User: The target is a bacterial DinB family protein: MGIITRPEPGEYSQYYHGYIQSVEGEDIFSVLRQQPSELKELLKGLSEKQCETGYAPGKWSIKELLCHIIDSERVFAYRALRFARKDRTALPGFEQDDYVKFSGANGRSIASLISEFEFLRLSNIELFSSFNNITIHLTGEANHNEISIRALVWIIAGHAAHHMRILKEKYI

The starting design is a 70-residue minibinder: DEEAERKLNEIFSKYGVTPEQAAKIKKAFKEMSKELGISVSTDEDLLKHLQSLTPAQREQMFKELLNYFQ

Modelled complex:
């Protein structure tokens, strides 16, 4: 069984510390596997229209927030893939506001967004499960910061958890 | 807002961060935050980040941010 232990603070920019710290427990695969069901439960019973507006002016709609979660996971998993292949190319950052702006999120169904998240997460769980104890400690440069593969995996979980808390506290 | 800026300046002063360095730190934090942050303001979000860190982690974060554009 592949185990991806919690990264040490020196393995990532302190900017990500809050995301990583917020992940409860030490079994990251259990967290990753449970989050799609947790998200579906949070969204249960909401109409499409409810998911197309934010909780306040200037705030993302629920659909836009879901696209942000999905896009961010794709980017961070792509970084993990490249570093796992010992690709030393420095990788750029991305503009979350532009990604959301051009996502077309509000024109998509909630079911389609949930399905994309589920398939993306299952695909990434397979990738991360392939990482051995040497691979998880490999590092690379992304968005001007050195970061380990295991830190990328824990940020994926922590970032999704962060936004699910926002959904629960602000939108629902 | 004014409250977040005042609290940030207190933290910056405590760590010997000059006004010139503080401006660089805020600019770097804004750029870094474009990926994953939901922001109301750079000052408010930076303050929240710093308040969640230990003193040693704050010192490290300032070093990271001062070197961000290098």
């Amino acid at each position: 069984m592949g185990i991806i232990t919690r990264p040490e603070p020196g393995e990532y920019s302190q900017y990500y510390h809050g995301y990583i710290q917020s992940v409860e427990g030490e079994d990251i695969f259990s967290v990753l596997r449970q989050q799609p069901s947790e998200l579906k439960e949070l969204l249960k019973g909401l109409s499409e229209k409810q998911c197309e507006t934010g909780y306040a002016p200037g705030k993302w709609s629920i659909k836009e927030l879901l696209c942000h979660i999905i896009d961010s996971e794709r980017v961070f998993a792509y970084r993990a893939l490249r570093f796992a292949r010992k690709d030393r190319t420095a990788l750029p950052g991305f503009e979350q506001d532009d990604y959301v702006k051009f996502s077309g999120a509000n024109g998509r169904s909630i079911a389609s967004l949930i399905s994309e998240f589920e398939f993306l997460r299952l695909s990434n769980i397979e990738l991360f499960s392939s990482f051995n104890n040497i691979t998880i400690h490999l590092t690379g440069e992304a968005n001007h910061n050195e970061i380990s593969i295991r830190a990328l995996v824990w940020i994926i979980a922590g970032h999704a958890a962060h936004h699910m808390r926002i959904l629960k506290e602000k939108y629902i | 807002d004014e409250e977040a800026e005042r609290k940030l300046n207190e933290i910056f002063s405590k760590y010997g961060v000059t006004p010139e360095q503080a401006a660089k730190i805020k600019k770097a934090f804004k750029e870094m935050s474009k990926e994953l942050g939901i922001s109301v303001s750079t000052d408010e979000d930076l303050l929240k980040h710093l308040q969640s860190l230990t003193p040693a982690q704050r010192e490290q974060m300032f070093k990271e941010l001062l070197n961000y554009f290098q």

Where do they meet?

Advisor: The binder's second helix and the following loop lie against a largely aromatic site. Binder Leu36 sits among target Tyr16, Tyr19, Phe76 and His159, while binder Lys34 and Glu35 form salt bridges with target Glu95 and Arg79, respectively. Nearby, the target stretch from Ser13 to His17 meets side chains from the binder's second, third and fourth helices. Every structure and effect on binding described here comes from computation rather than experiment.

User: Call the best design so far the parent. What does p.Leu36Met do to the starting binder?

Advisor: It comes out ahead in the prediction and becomes the parent. Methionine keeps leucine's packing partners and also reaches target Tyr15. Its backbone hydrogen bonds move from target Tyr19 and Gln96 to His159 and His163, and other hydrogen bonds rearrange too. The longer, flexible side chain may fill the aromatic pocket better.

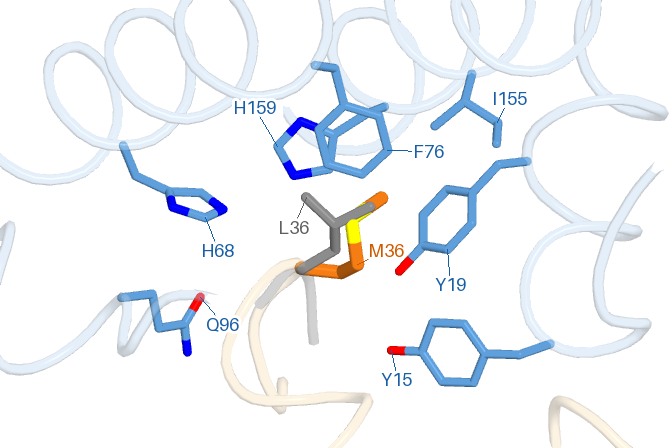
The p.Leu36Met site, with the old side chain gray, the new one orange, and target residues including Tyr15, Tyr19, Phe76 and His159 blue. Each close-up shows one of several predicted models, with close polar atoms joined by dashes; the discussion ignores those that don't recur across predictions.

User: What about p.Gly37Ile, in the adjoining loop?

Advisor: This candidate falls far behind in the prediction. The backbone of binder Gly37 hydrogen-bonds to target Gln96, whereas the isoleucine version cannot be placed reliably on the target. Glycine may allow a turn that a bulky, branched residue resists.

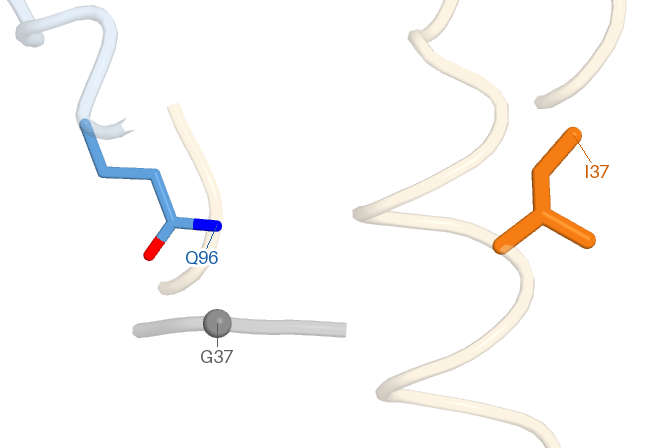
Mutation p.Gly37Ile laid onto the parent's pose, beside target Gln96.

User: And p.Phe29Ser, in the second helix?

Advisor: It is predicted to bind more weakly. Binder Phe29 rests against target Tyr15, and with serine the binding arrangement becomes uncertain. A small polar group probably cannot replace the contact between the rings.

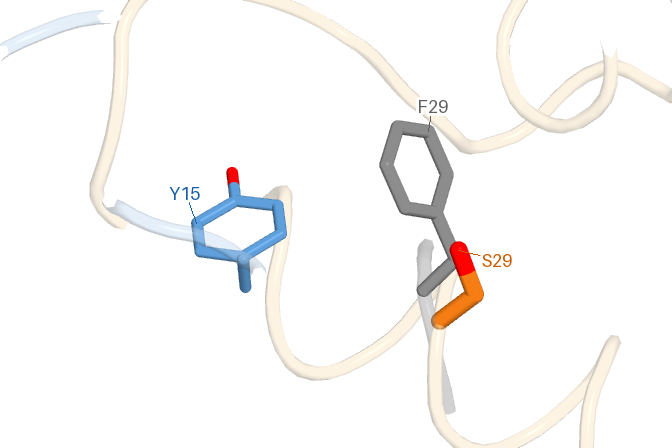
Mutation p.Phe29Ser beside target Tyr15.

User: How does p.Glu64Asn fare in the fourth helix?

Advisor: Predicted binding is much weaker. Binder Glu64 lies against target Ser13 and hydrogen-bonds both to it and to the backbone of target Gln14. No dependable placement emerges with asparagine, which is shorter and neutral and may be unable to maintain those bonds.

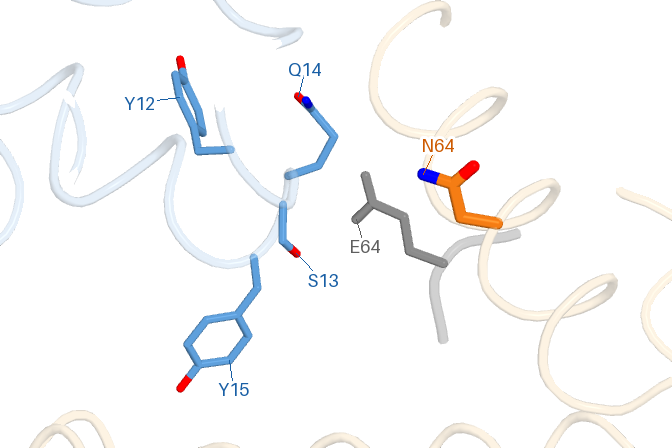
Mutation p.Glu64Asn overlaid on the parent's pose, near target Tyr12, Ser13, Gln14 and Tyr15.

User: And p.Glu64Phe at the same position?

Advisor: It also comes out far behind in the prediction, with its position on the target unresolved. A phenyl ring cannot reproduce glutamate's hydrogen bonds to target Ser13 and Gln14. Taken with asparagine, this suggests that the site favors a hydrogen-bond acceptor with glutamate's reach, and perhaps its charge.

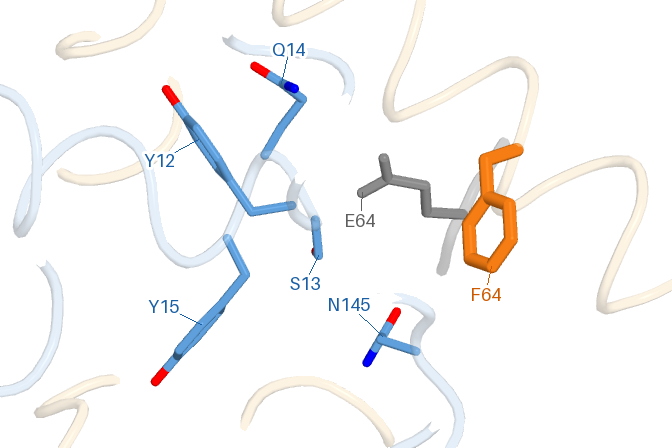
Mutation p.Glu64Phe superimposed on the parent's pose, near target Ser13, Gln14 and Asn145.

User: What happens with p.Glu35Phe, back in the second helix?

Advisor: The prediction puts it far behind the parent. Binder Glu35 pairs with target Arg79 and hydrogen-bonds to target Asn143 and the Phe94 backbone. The candidate has no trustworthy bound structure, plausibly because a nonpolar ring leaves these polar partners unsatisfied.

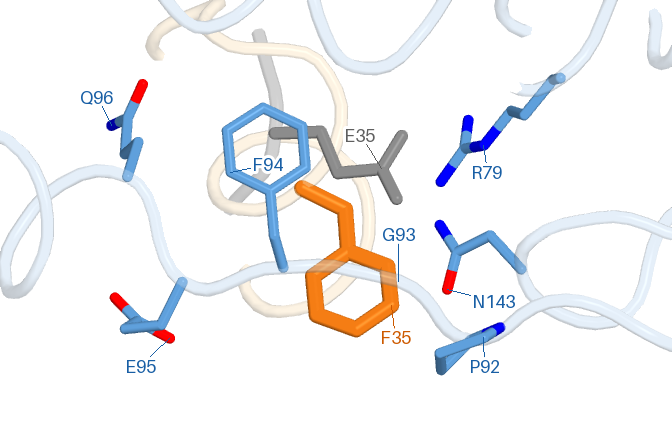
Mutation p.Glu35Phe laid onto the parent's pose, among target residues including Arg79, Phe94 and Asn143.

User: What about p.Met36Phe/p.Ser52Gln?

Advisor: This candidate is predicted to bind more tightly, and both mutations carry forward. Binder Phe36 keeps methionine's aromatic neighbors and adds target Ile155, while its backbone now bonds to target Gln96 instead of His159 and His163. Binder residue 52, in the third helix, only grazes the target near His17, before and after. A ring fitting the aromatic pocket is an appealing explanation, but neither mutation appears alone, so the credit cannot be assigned.

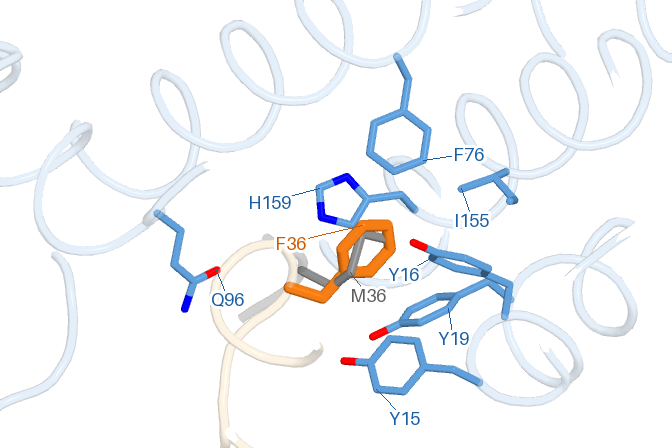
Mutation p.Met36Phe among target Tyr15, Tyr16, Tyr19, Phe76, Ile155 and His159.

User: How does p.Glu35Asp/p.Phe36Trp compare with that parent?

Advisor: It is expected to bind much more weakly, and its docking is uncertain. Aspartate keeps the charge but may not reach target Arg79 and Asn143, while tryptophan may overfill the pocket that holds binder Phe36. Either or both could be responsible.

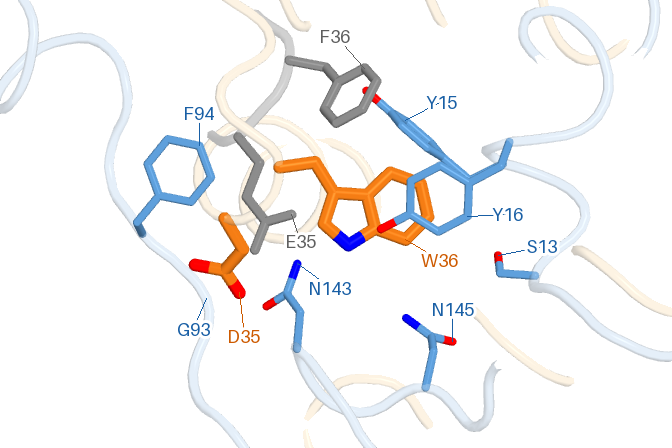
Mutations p.Glu35Asp/p.Phe36Trp overlaid on the parent's pose, near target Tyr15, Tyr16, Phe94 and Asn143.

User: And p.Met61His, in the fourth helix?

Advisor: It lands far behind in the prediction. Histidine touches target Gln14 and Tyr15 just as methionine does. Elsewhere, binder Ser33 loses its hydrogen bond to target Tyr15, and binder Glu35 gains contact with target Gly93. A rigid polar ring may fit less comfortably than a flexible nonpolar chain, though these contacts hardly explain so large a drop.

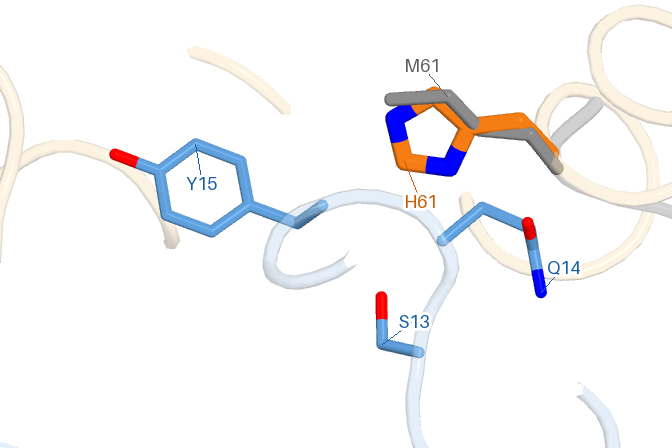
Mutation p.Met61His beside target Ser13, Gln14 and Tyr15.

User: What does p.Leu53Ile do, in the loop after the third helix?

Advisor: Modelled binding is weaker. Both side chains lie against target His17, so the contacts leave the difference unexplained.

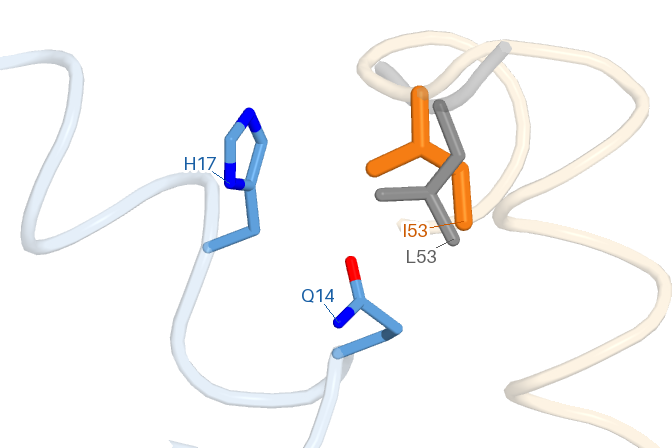
Mutation p.Leu53Ile beside target Gln14 and His17.

User: What about p.Ile38Glu, in the loop after the second helix?

Advisor: It comes out ahead in the prediction and is the new parent. Isoleucine merely brushes target Gln96, whereas glutamate hydrogen-bonds to target His162. Hydrogen bonds also appear from the binder's Met32 backbone to target Asn143 and from binder Glu35 to target Tyr16. Binder Phe36 gains contact with target Ser72, although binder Ser33 loses its bond to target Tyr15. The benefit probably comes from replacing an underused nonpolar side chain with one that has a polar partner.

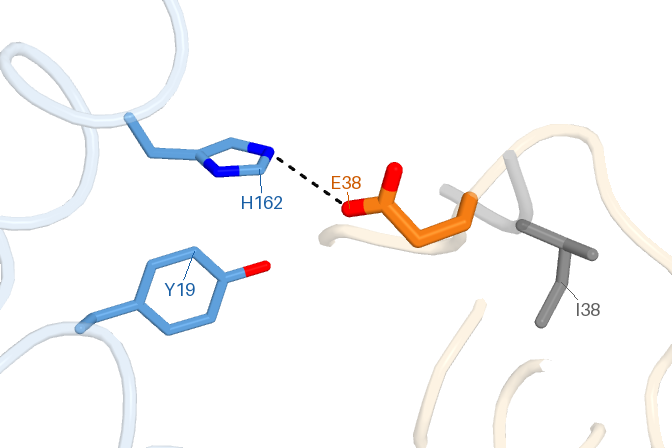
Mutation p.Ile38Glu with target Tyr19 and His162.

User: How does p.Phe29Val/p.Gly37Ile fare?

Advisor: Much weaker binding is predicted, with no settled placement on the target. The mutations remove the ring that meets target Tyr15 and add bulk where the binder's backbone bonds to target Gln96. This candidate alone cannot separate their effects.

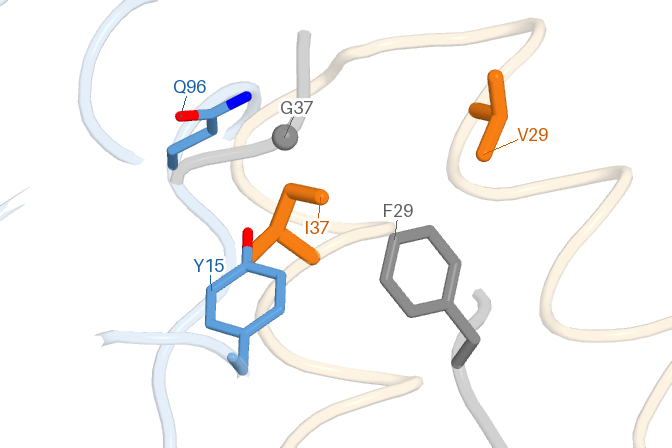
Mutations p.Phe29Val/p.Gly37Ile laid onto the parent's pose, with target Tyr15 and Gln96.

User: And p.Gly37Ile by itself on this parent?

Advisor: Again it is far behind in the prediction. The complex is too uncertain to show whether the bond to target Gln96 survives. Isoleucine is therefore disfavored in both parents, and could by itself account for the large drop in the preceding pair.

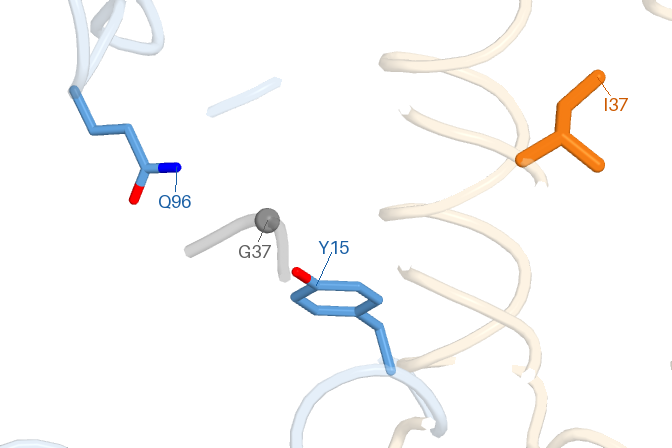
Mutation p.Gly37Ile superimposed on the parent's pose, near target Tyr15 and Gln96.

User: What happens with p.Ser39Val/p.Gln60Glu?

Advisor: The pair comes out behind in the prediction. In the binder's loop, Ser39 hydrogen-bonds to target Lys59, while valine finds no lasting partner. In its fourth helix, residue 60 stays against target Gln14. Losing the hydroxyl is a plausible cause, but the added charge could also matter.

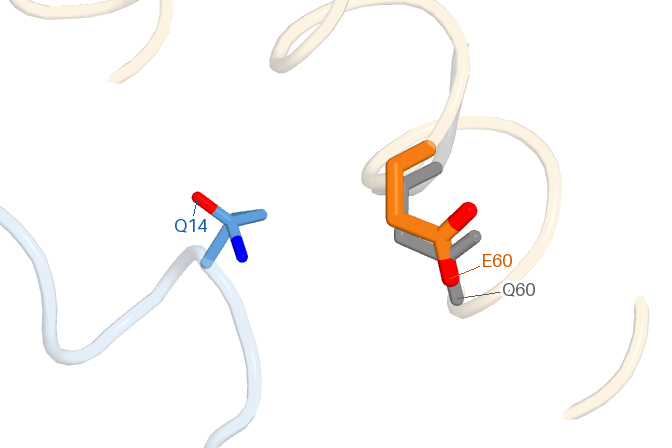
Mutation p.Gln60Glu beside target Gln14.

User: What about p.Phe29Val alone?

Advisor: It is predicted to bind more weakly. Valine scarcely reaches target Tyr15, and binder Ser33 also stops packing against that ring. Some other contacts fade, while binder Met32 newly touches target Tyr16 and binder Asp45 bonds to target Tyr15, apparently without compensating. As with serine, the side chain seems too small to do phenylalanine's job.

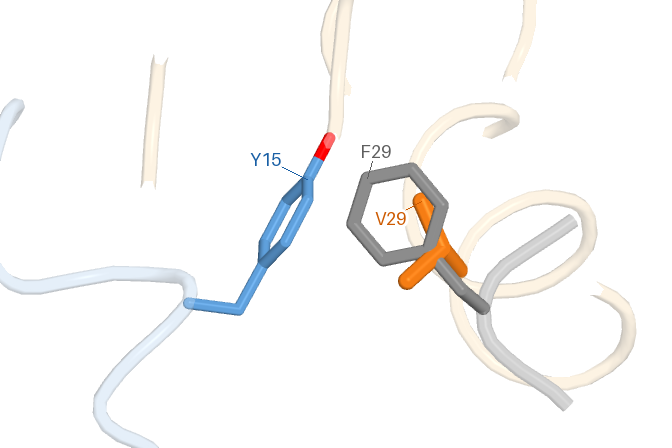
Mutation p.Phe29Val beside target Tyr15.

User: And p.Gln57Leu, in the fourth helix?

Advisor: Computed binding is much weaker. Binder Gln57 both packs against and hydrogen-bonds to target Gln14 and His17. Leucine keeps the packing and even adds target Pro9, but loses the hydrogen bonds. That suggests the amide is worth more here than extra nonpolar contact.

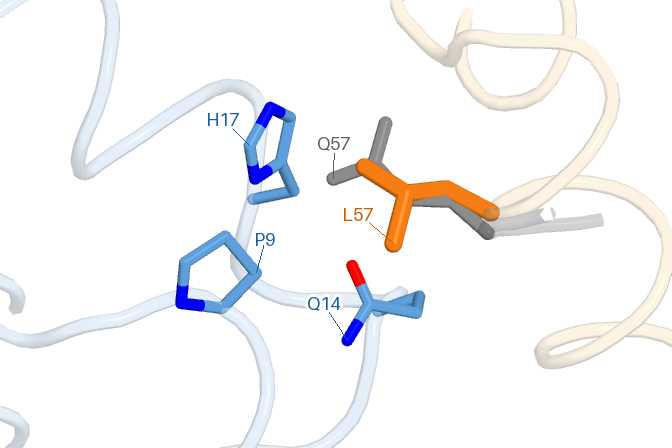
Mutation p.Gln57Leu with target Pro9, Gln14 and His17.

User: How does p.Phe29Arg/p.Glu64Thr do?

Advisor: It trails far behind in the prediction, without a reliable binding arrangement. Arginine puts a charge where a phenyl ring meets target Tyr15, and threonine is probably too short to reproduce glutamate's bonds to target Ser13 and Gln14. Both binder positions are sensitive in other candidates, so neither mutation can be singled out.

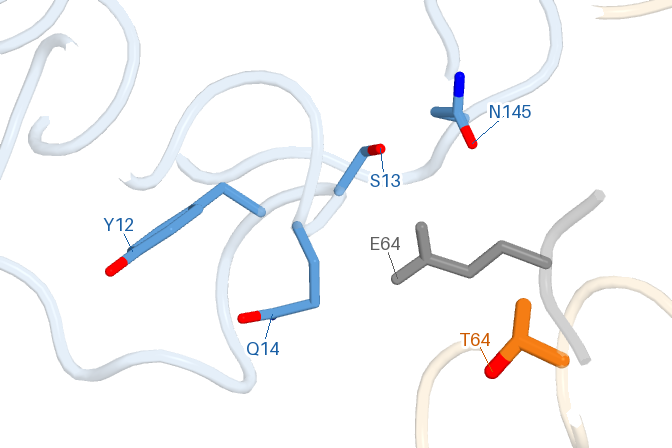
Mutation p.Glu64Thr overlaid on the parent's pose, near target Tyr12, Ser13, Gln14 and Asn145.

User: Which design is best overall?

Advisor: The one carrying p.Leu36Phe/p.Ile38Glu/p.Ser52Gln, which comes out far ahead of the start in the prediction and has a confidently modelled interface. Its sequence is: DEEAERKLNEIFSKYGVTPEQAAKIKKAFKEMSKEFGESVSTDEDLLKHLQQLTPAQREQMFKELLNYFQ

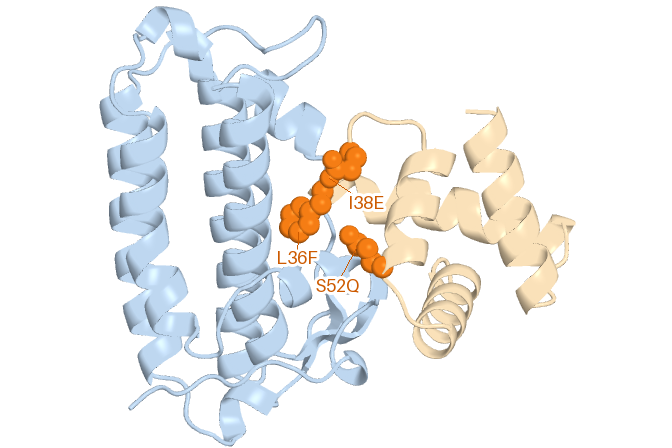
The final complex, with the target pale blue, the binder pale orange, and side chains that differ from the start as orange spheres.

User: So what does this target want from a binder?

Advisor: The predictions favor a large hydrophobic side chain at binder position 36, in the pocket lined by target Tyr15, Tyr16, Tyr19, Phe76, Ile155 and His159. Methionine is preferred to leucine, and phenylalanine does better still when accompanied by binder Gln52. Around target Gln14, Tyr15 and His17, they favor keeping the binder's aromatic Phe29, flexible Met61 and Leu53.

Surrounding that packing, they favor polar side chains that reach specific partners: binder Glu35 for target Arg79 and Asn143, binder Glu38 for target His162, binder Gln57 for target Gln14 and His17, and binder Glu64 for target Ser13 and the Gln14 backbone. Binder Ser39, facing target Lys59, may belong in this group too.

They disfavor replacing binder Gly37 with bulky isoleucine, shrinking Phe29, putting histidine at 61, shortening and neutralizing Glu64, or trading the polar groups at 35, 57 and 64 for hydrophobic ones.